# Side-chain swaps in a nanobody against an aconitase X swivel domain-containing protein

The target is an aconitase X swivel domain-containing protein from Actinomycetes, possibly one domain of it: MLVGGTAAAEVRATSEMLSLWGGVDPATGTVIDHRHPLCGQSITGTILVLPKGKGSSTGSYVLLDALVAGTAPAGIILREVDEIISLGAVVHEEFHGATIPVVVLDDEWFQMALTARRAEVRRDGTVVLHA

The starting nanobody, numbered sequentially along its chain: QVQLVESGGGLVQAGGSLRLSCTASGRIFGLKVMAWFRQAPGKEREFLATVVLDQKVEYYMDSVKGRFTISRDKGKNTVYLQMDSLKPEDTAVYYCTAQESLSSLEVYWGQGTQVTVSS

Predicted structure:
């Protein structure tokens, strides 16, 4: 578990990387990258499942803006460590006391998360997936 | 090389609960996935839930939503299936499985334990 917390929500999943900066509108939580498989879909309040973020260090500030606006995901499941996403969640916890749990799953278990309809992240780092 | 023994089955009234256990022995250190299946009379074997041993991951099929919980005993090679709000249609032989990974060709099966839910 990279960032602690709890969340339970519907899964929004992709095997494609997503840029938080320029690829997501923080005011609405909508994926606006026209070439991304999730384009037009909201990540707000979901368990967002993606292999890794895509882009620059400014992506962490976009996540912070989304948290302030109430449009951030409820939790994030990654295939790989992502310092940008993790920093955004940690900075928000440090200054606002609210977190987005961020976990990394090995490839086989990440593939299971891609197919789930709902997921839960527990405080102890357990990921519960529902088909 | 791996032996699985299920226990905890039996007769229970509708609305009741049972806790099934599955204990693994033998060459178990490479196992990463354990799961529960069931087979009702005249029906095909049905996957229910799985737990990933080397990560804290649980996965459930829709058919058992909210009624069954898979878990493991820390420090023991035992996996459990807690079954609540049992219905007559849950009557089946319940099987435990183990494997090294989701893609493994070799799947170890227990002998099964009978669960009978009376109305």
């Amino acid at each position: 578990m990279l960032v602690g917390g709890t969340a339970a929500a519907e899964v929004r999943a992709t095997s494609e990387m997503l840029s938080l900066w320029g690829g997501v509108d923080p005011a609405t939580g909508t994926v606006i990258d026209h070439r991304h498989p999730l384009c037009g879909q909201s990540i707000t309040g979901t368990i967002l499942v993606l292999p890794k973020g895509k882009g620059s260090s400014t992506g962490s500030y976009v996540l912070l803006d989304a948290l302030v606006a109430g449009t951030a995901p409820a939790g994030i499941i990654l295939r790989e460590v992502d310092e940008i996403i993790s920093l955004g969640a940690v900075v928000h916890e440090e200054f606002h006391g609210a977190t987005i749990p961020v976990v990394v799953l090995d490839d086989e278990w990440f593939q299971m998360a891609l197919t789930a309809r709902r997921a839960e992240v527990r405080r102890d780092g357990t990921v519960v997936l529902h088909a | 090389q791996v032996q699985l023994v299920e226990s905890g089955g039996g007769l229970v009234q509708a609305g009741g609960s049972l806790r099934l256990s599955c204990t693994a022995s033998g060459r178990i250190f490479g196992l990463k996935v354990m799961a529960w299946f069931r087979q009702a009379p005249g029906k095909e074997r049905e996957f229910l839930a799985t737990v990933v041993l080397d990560q804290k991951v649980e996965y459930y099929m829709d058919s058992v939503k909210g009624r069954f919980t898979i878990s493991r005993d820390k420090g023991k090679n035992t996996v459990y299936l807690q079954m609540d709000s049992l219905k007559p249609e849950d009557t089946a032989v319940y099987y435990c499985t183990a494997q090294e990974s989701l893609s493994s060709l070799e799947v170890y099966w227990g002998q099964g334990t009978q669960v009978t839910v009376s109305s």

Nothing here was measured; every structure and every effect on binding is a model's prediction.

## D54I + K56S + V57I + E58D

These swaps are predicted to be strongly unfavorable for binding, so the starting design stays the reference. There, the binder's CDR2 pairs its backbone with the target strand at Val127 and Leu129, and binder Glu58 forms a salt bridge with target Arg122. A shorter aspartate may not reach that arginine, but the variant has no reliable pose in which to check.

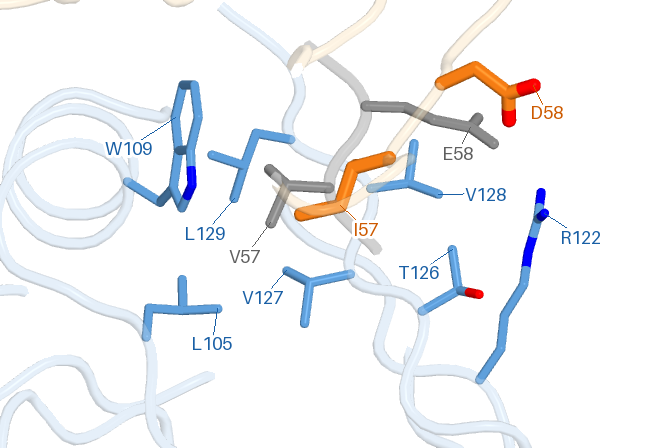
E58D and V57I near target Arg122 and Thr126 to Leu129, with old side chains gray, new ones orange and target residues blue. Here and below, any dashes link polar atoms that lie close in one sampled model; the discussion ignores those that don't recur across predictions.

## V52R + D54G + Y59K + S101L

This variant loses much of its predicted affinity and is dropped. In the reference, binder Val52 rests on target Trp109, and binder Tyr59 covers target Met112, Leu129 and Ala131. Positive charges may suit this nonpolar patch poorly, though the modelled complex is too uncertain to show it.

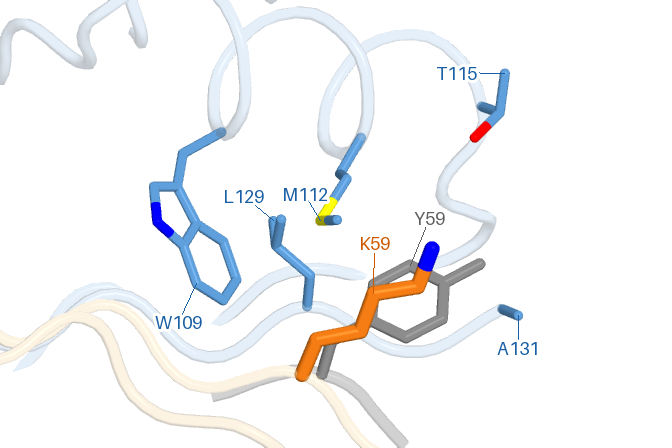
Y59K beside target Trp109, Met112, Leu129 and Ala131.

## L102Y

L102Y probably leaves the binder holding the target about as tightly, in the model, and is not kept. Leu102 in CDR3 lies against Glu108, Trp109 and Met112 of the target helix, whereas tyrosine touches only Trp109. The ring may compensate there for the contacts it gives up.

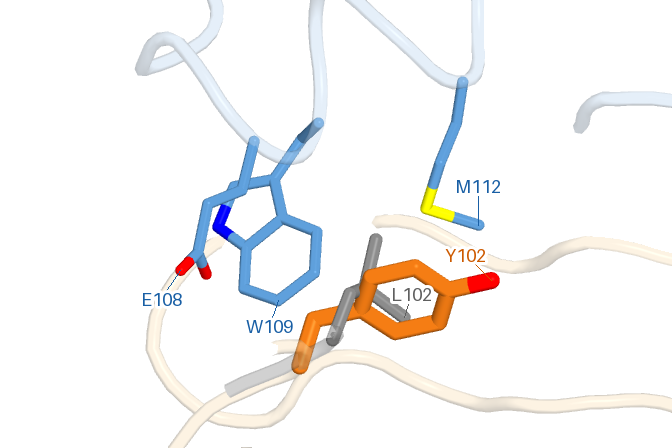
L102Y beside target Glu108, Trp109 and Met112.

## T50V + V52L + S103R

Predicted binding deteriorates sharply versus the reference, which stands. The swaps enlarge binder Val52 beside target Trp109, make binder Thr50 nonpolar and remove the serine that hydrogen-bonds to target Glu108. Arginine could in principle pair with that glutamate, but no dependable pose emerges and the cause stays open.

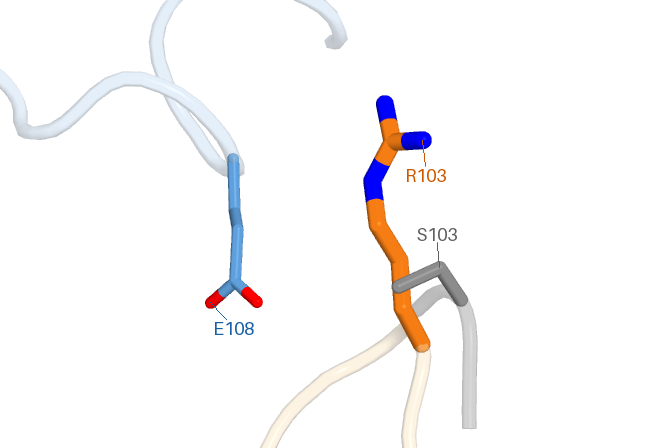
S103R beside target Glu108.

## T50V + Y59L + S101H

Relative to the reference, this design is predicted to strongly disfavor complex formation and is set aside. Binder Val50 gains contact with target Trp109, but binder Leu59 misses target Ala131, which tyrosine reaches. Binder His101 only grazes target Glu108, where serine makes a hydrogen bond. Either loss could contribute.

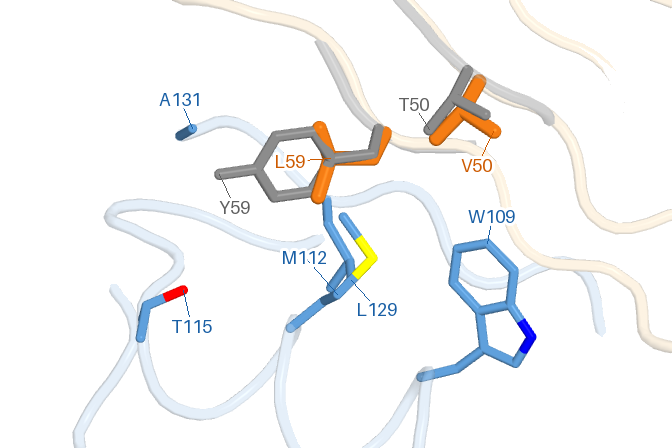
Y59L and T50V near target Trp109, Met112, Leu129 and Ala131.

## E58F + S101K + S103Y

This combination is computed to be unfavorable for binding and is not kept. Binder Phe58 preserves the backbone pairing but cannot form the salt bridge to target Arg122. Both CDR3 serines give up their hydrogen bonds to target Glu108. A new salt bridge from binder Lys56 to target Asp124 apparently does not repay these losses.

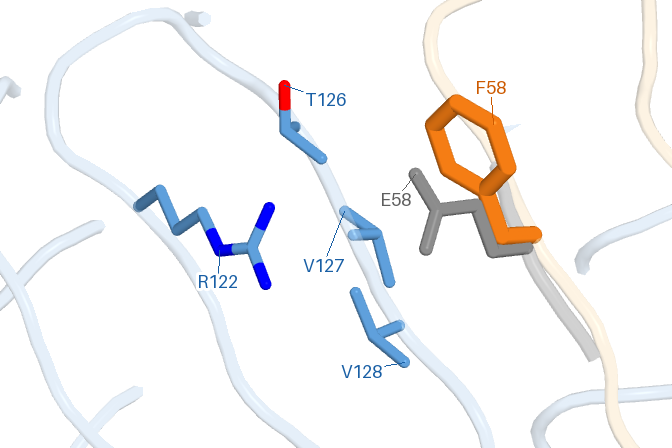
E58F beside target Arg122 and Thr126 to Val128.

## K56P

The K56P variant gains predicted affinity and becomes the reference. Proline loses the lysine's contacts with target Asp124 and Gly125 but keeps the backbone hydrogen bond to Val127. Binder Asp54 now packs against target Trp109 and hydrogen-bonds to it, while binder Ser103 lets go of target Glu108. Proline may help by restricting CDR2 to a shape that fits.

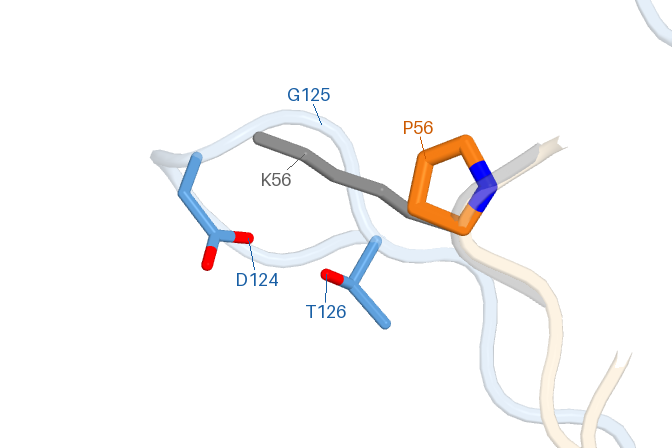
K56P beside target Asp124, Gly125 and Thr126.

## L102P + L105E + V107T

These CDR3 swaps probably tighten binding, as modelled, and all enter the reference. Binder Pro102 stays against target Glu108 and Trp109, although it loses Met112 and the backbone hydrogen bond to Glu108. Binder positions 105 and 107 have no lasting target contact before or after. A new salt bridge from Lys32 in the binder's CDR1 to target Glu108 may contribute, but no single swap can be credited.

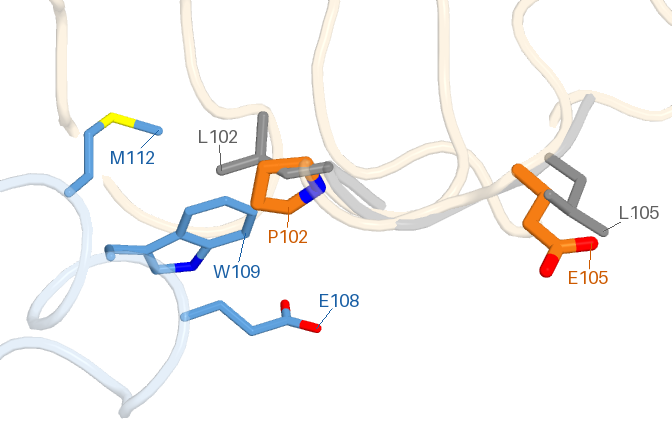
L102P and L105E, shown with target Glu108, Trp109 and Met112.

## D54S + P56R + E58D

Computed binding falls far below that of the reference, which is retained. Binder Arg56 gains a salt bridge to target Asp124, and binder Ser54 keeps the hydrogen bond to target Trp109 without packing on it. Binder Asp58 maintains the backbone pairing but loses target Arg122, suggesting that an acid here needs glutamate's length.

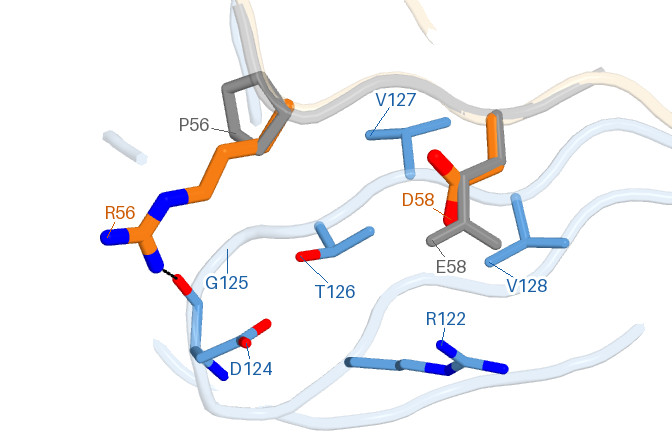
E58D and P56R near target Arg122 and Asp124 to Val128.

## V52D + P56K + P102L + S103T

Relative to the reference, this design is predicted to favor complex formation, and it is carried forward. Binder Asp52 packs against target Trp109 and adds a hydrogen bond, plausibly accepting the indole NH. It sits near the like-charged target Asp106, but binder Lys32 switches its salt bridge to that residue, perhaps easing the repulsion.

The binder's restored Lys56 regains target Asp124 and Gly125, while binder Leu102 and Thr103 both hydrogen-bond to target Glu108. The gain belongs to the group, so it does not show that lysine beats proline.

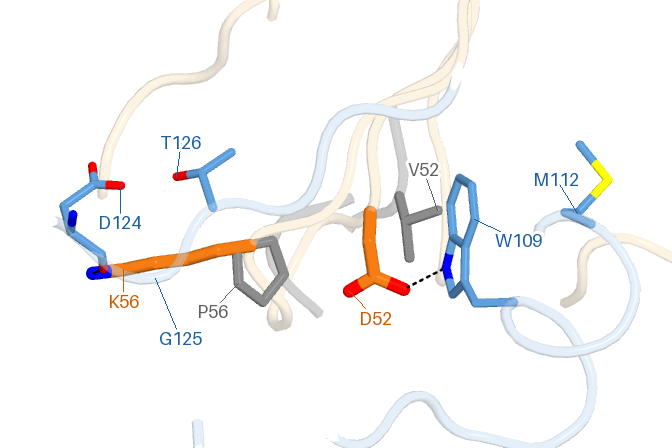
P56K and V52D near target Trp109 and Asp124 to Thr126.

## T103A

T103A is predicted to be roughly neutral for binding, and the reference keeps threonine. Alanine has no hydroxyl but hydrogen-bonds to target Glu108 through the backbone, so the hydroxyl appears dispensable.

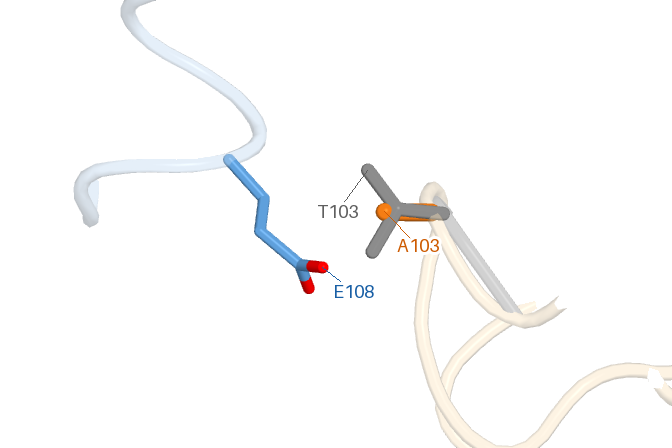
T103A beside target Glu108.

## D52E + K56L + L102E

This variant suffers a large loss of predicted affinity and is discarded. Binder Glu52 keeps the aspartate's contacts, while binder Leu56 loses target Asp124 and Gly125, a loss tolerated with proline. The likelier trouble is binder Glu102, which leaves target Glu108 and Trp109, perhaps repelled by the glutamate.

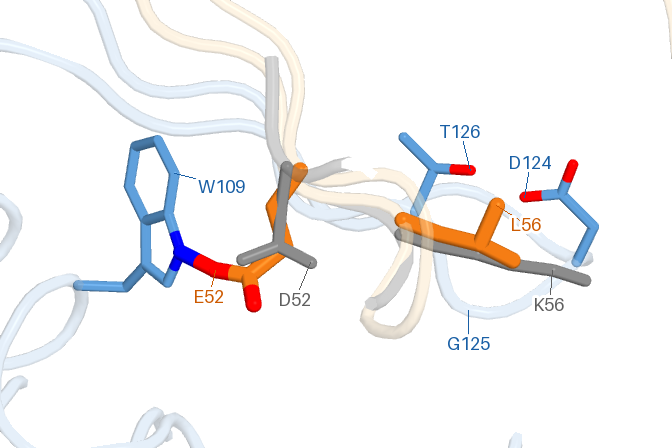
K56L and D52E near target Trp109 and Asp124 to Thr126.

## V51W + D52L + Y59M

In the model, these swaps probably leave the binder holding the target far less tightly, and the reference stands. Binder Leu52 touches target Trp109 without a hydrogen bond, and binder Trp51 finds no stable contact. Binder Met59 keeps target Met112 and Leu129 but loses Trp109 and Ala131, suggesting that a flexible chain covers this patch less well than a ring. Binder Lys32 and Gln55 also lose their bonds to target Asp106.

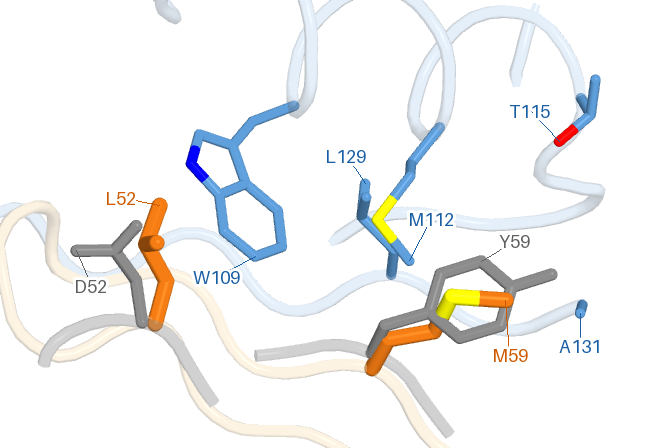
Y59M and D52L near target Trp109, Met112, Leu129 and Ala131.

## K32F + S101E + T103V

Predicted binding drops steeply versus the reference, and the swaps are not kept. Binder Phe32 leaves the interface, giving up the salt bridge to target Asp106. Binder Glu101 brings a like charge near target Glu108, and binder Val103 touches that residue without hydrogen-bonding. Removing a positive charge while adding a negative one probably suits this acidic patch badly.

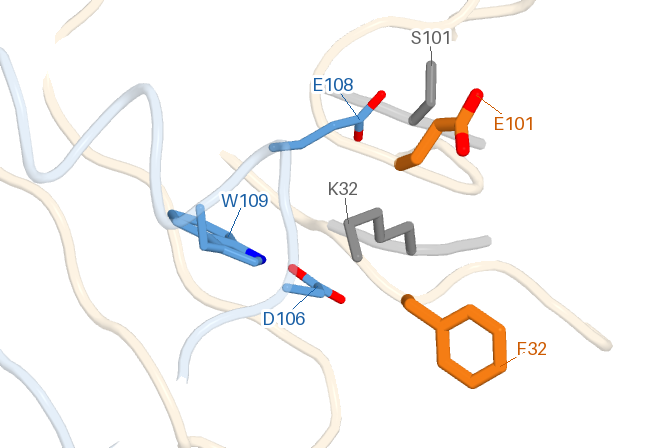
K32F and S101E near target Asp106, Glu108 and Trp109.

## K32L + E58D + Y59R

Relative to the reference, this design is expected to strongly disfavor complex formation and is dropped. It alters the binder residues that form salt bridges with target Asp106 and Arg122, and puts a charge where tyrosine covers nonpolar surface. Without a trustworthy pose, these remain possible causes only.

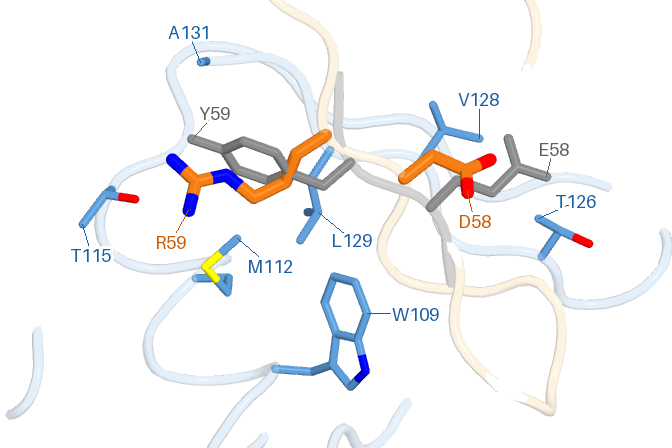
Y59R and E58D laid onto the earlier design's pose, near target Trp109, Met112, Val128 and Leu129.

## What the target asks of a binder

The best design carries V52D + S103T + L105E + V107T and is predicted to bind far better than the start, with a confidently modelled interface: QVQLVESGGGLVQAGGSLRLSCTASGRIFGLKVMAWFRQAPGKEREFLATVDLDQKVEYYMDSVKGRFTISRDKGKNTVYLQMDSLKPEDTAVYYCTAQESLTSEETYWGQGTQVTVSS

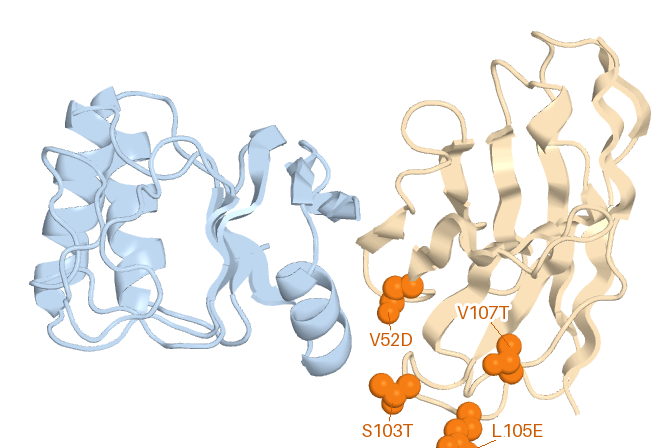
The final complex, with the target pale blue, the binder pale orange and side chains that differ from the start as orange spheres.

The predictions favor a binder whose Lys56, Glu58 and framework Tyr60 pair their backbone with target Val127, Leu129 and Ala131. They favor glutamate at binder 58 to reach target Arg122, and tyrosine at 59 to span target Trp109, Met112, Leu129 and Ala131. Every design that replaces either fares worse, though always alongside other swaps. Binder 56 accepts lysine or proline.

Around target Trp109, the predictions favor packing from binder Val33, Thr50, Val57 and Leu102, with a hydrogen bond from Asp52. Tyrosine and proline are also tolerated at binder 102. The acidic target Asp106 and Glu108 suit lysine at binder 32 and small side chains at 101 and 103.

The swaps to avoid, judging from grouped changes, are those that shorten binder Glu58, remove the ring of Tyr59 or the charge of Lys32, or put an acid at 101 or 102 beside target Glu108.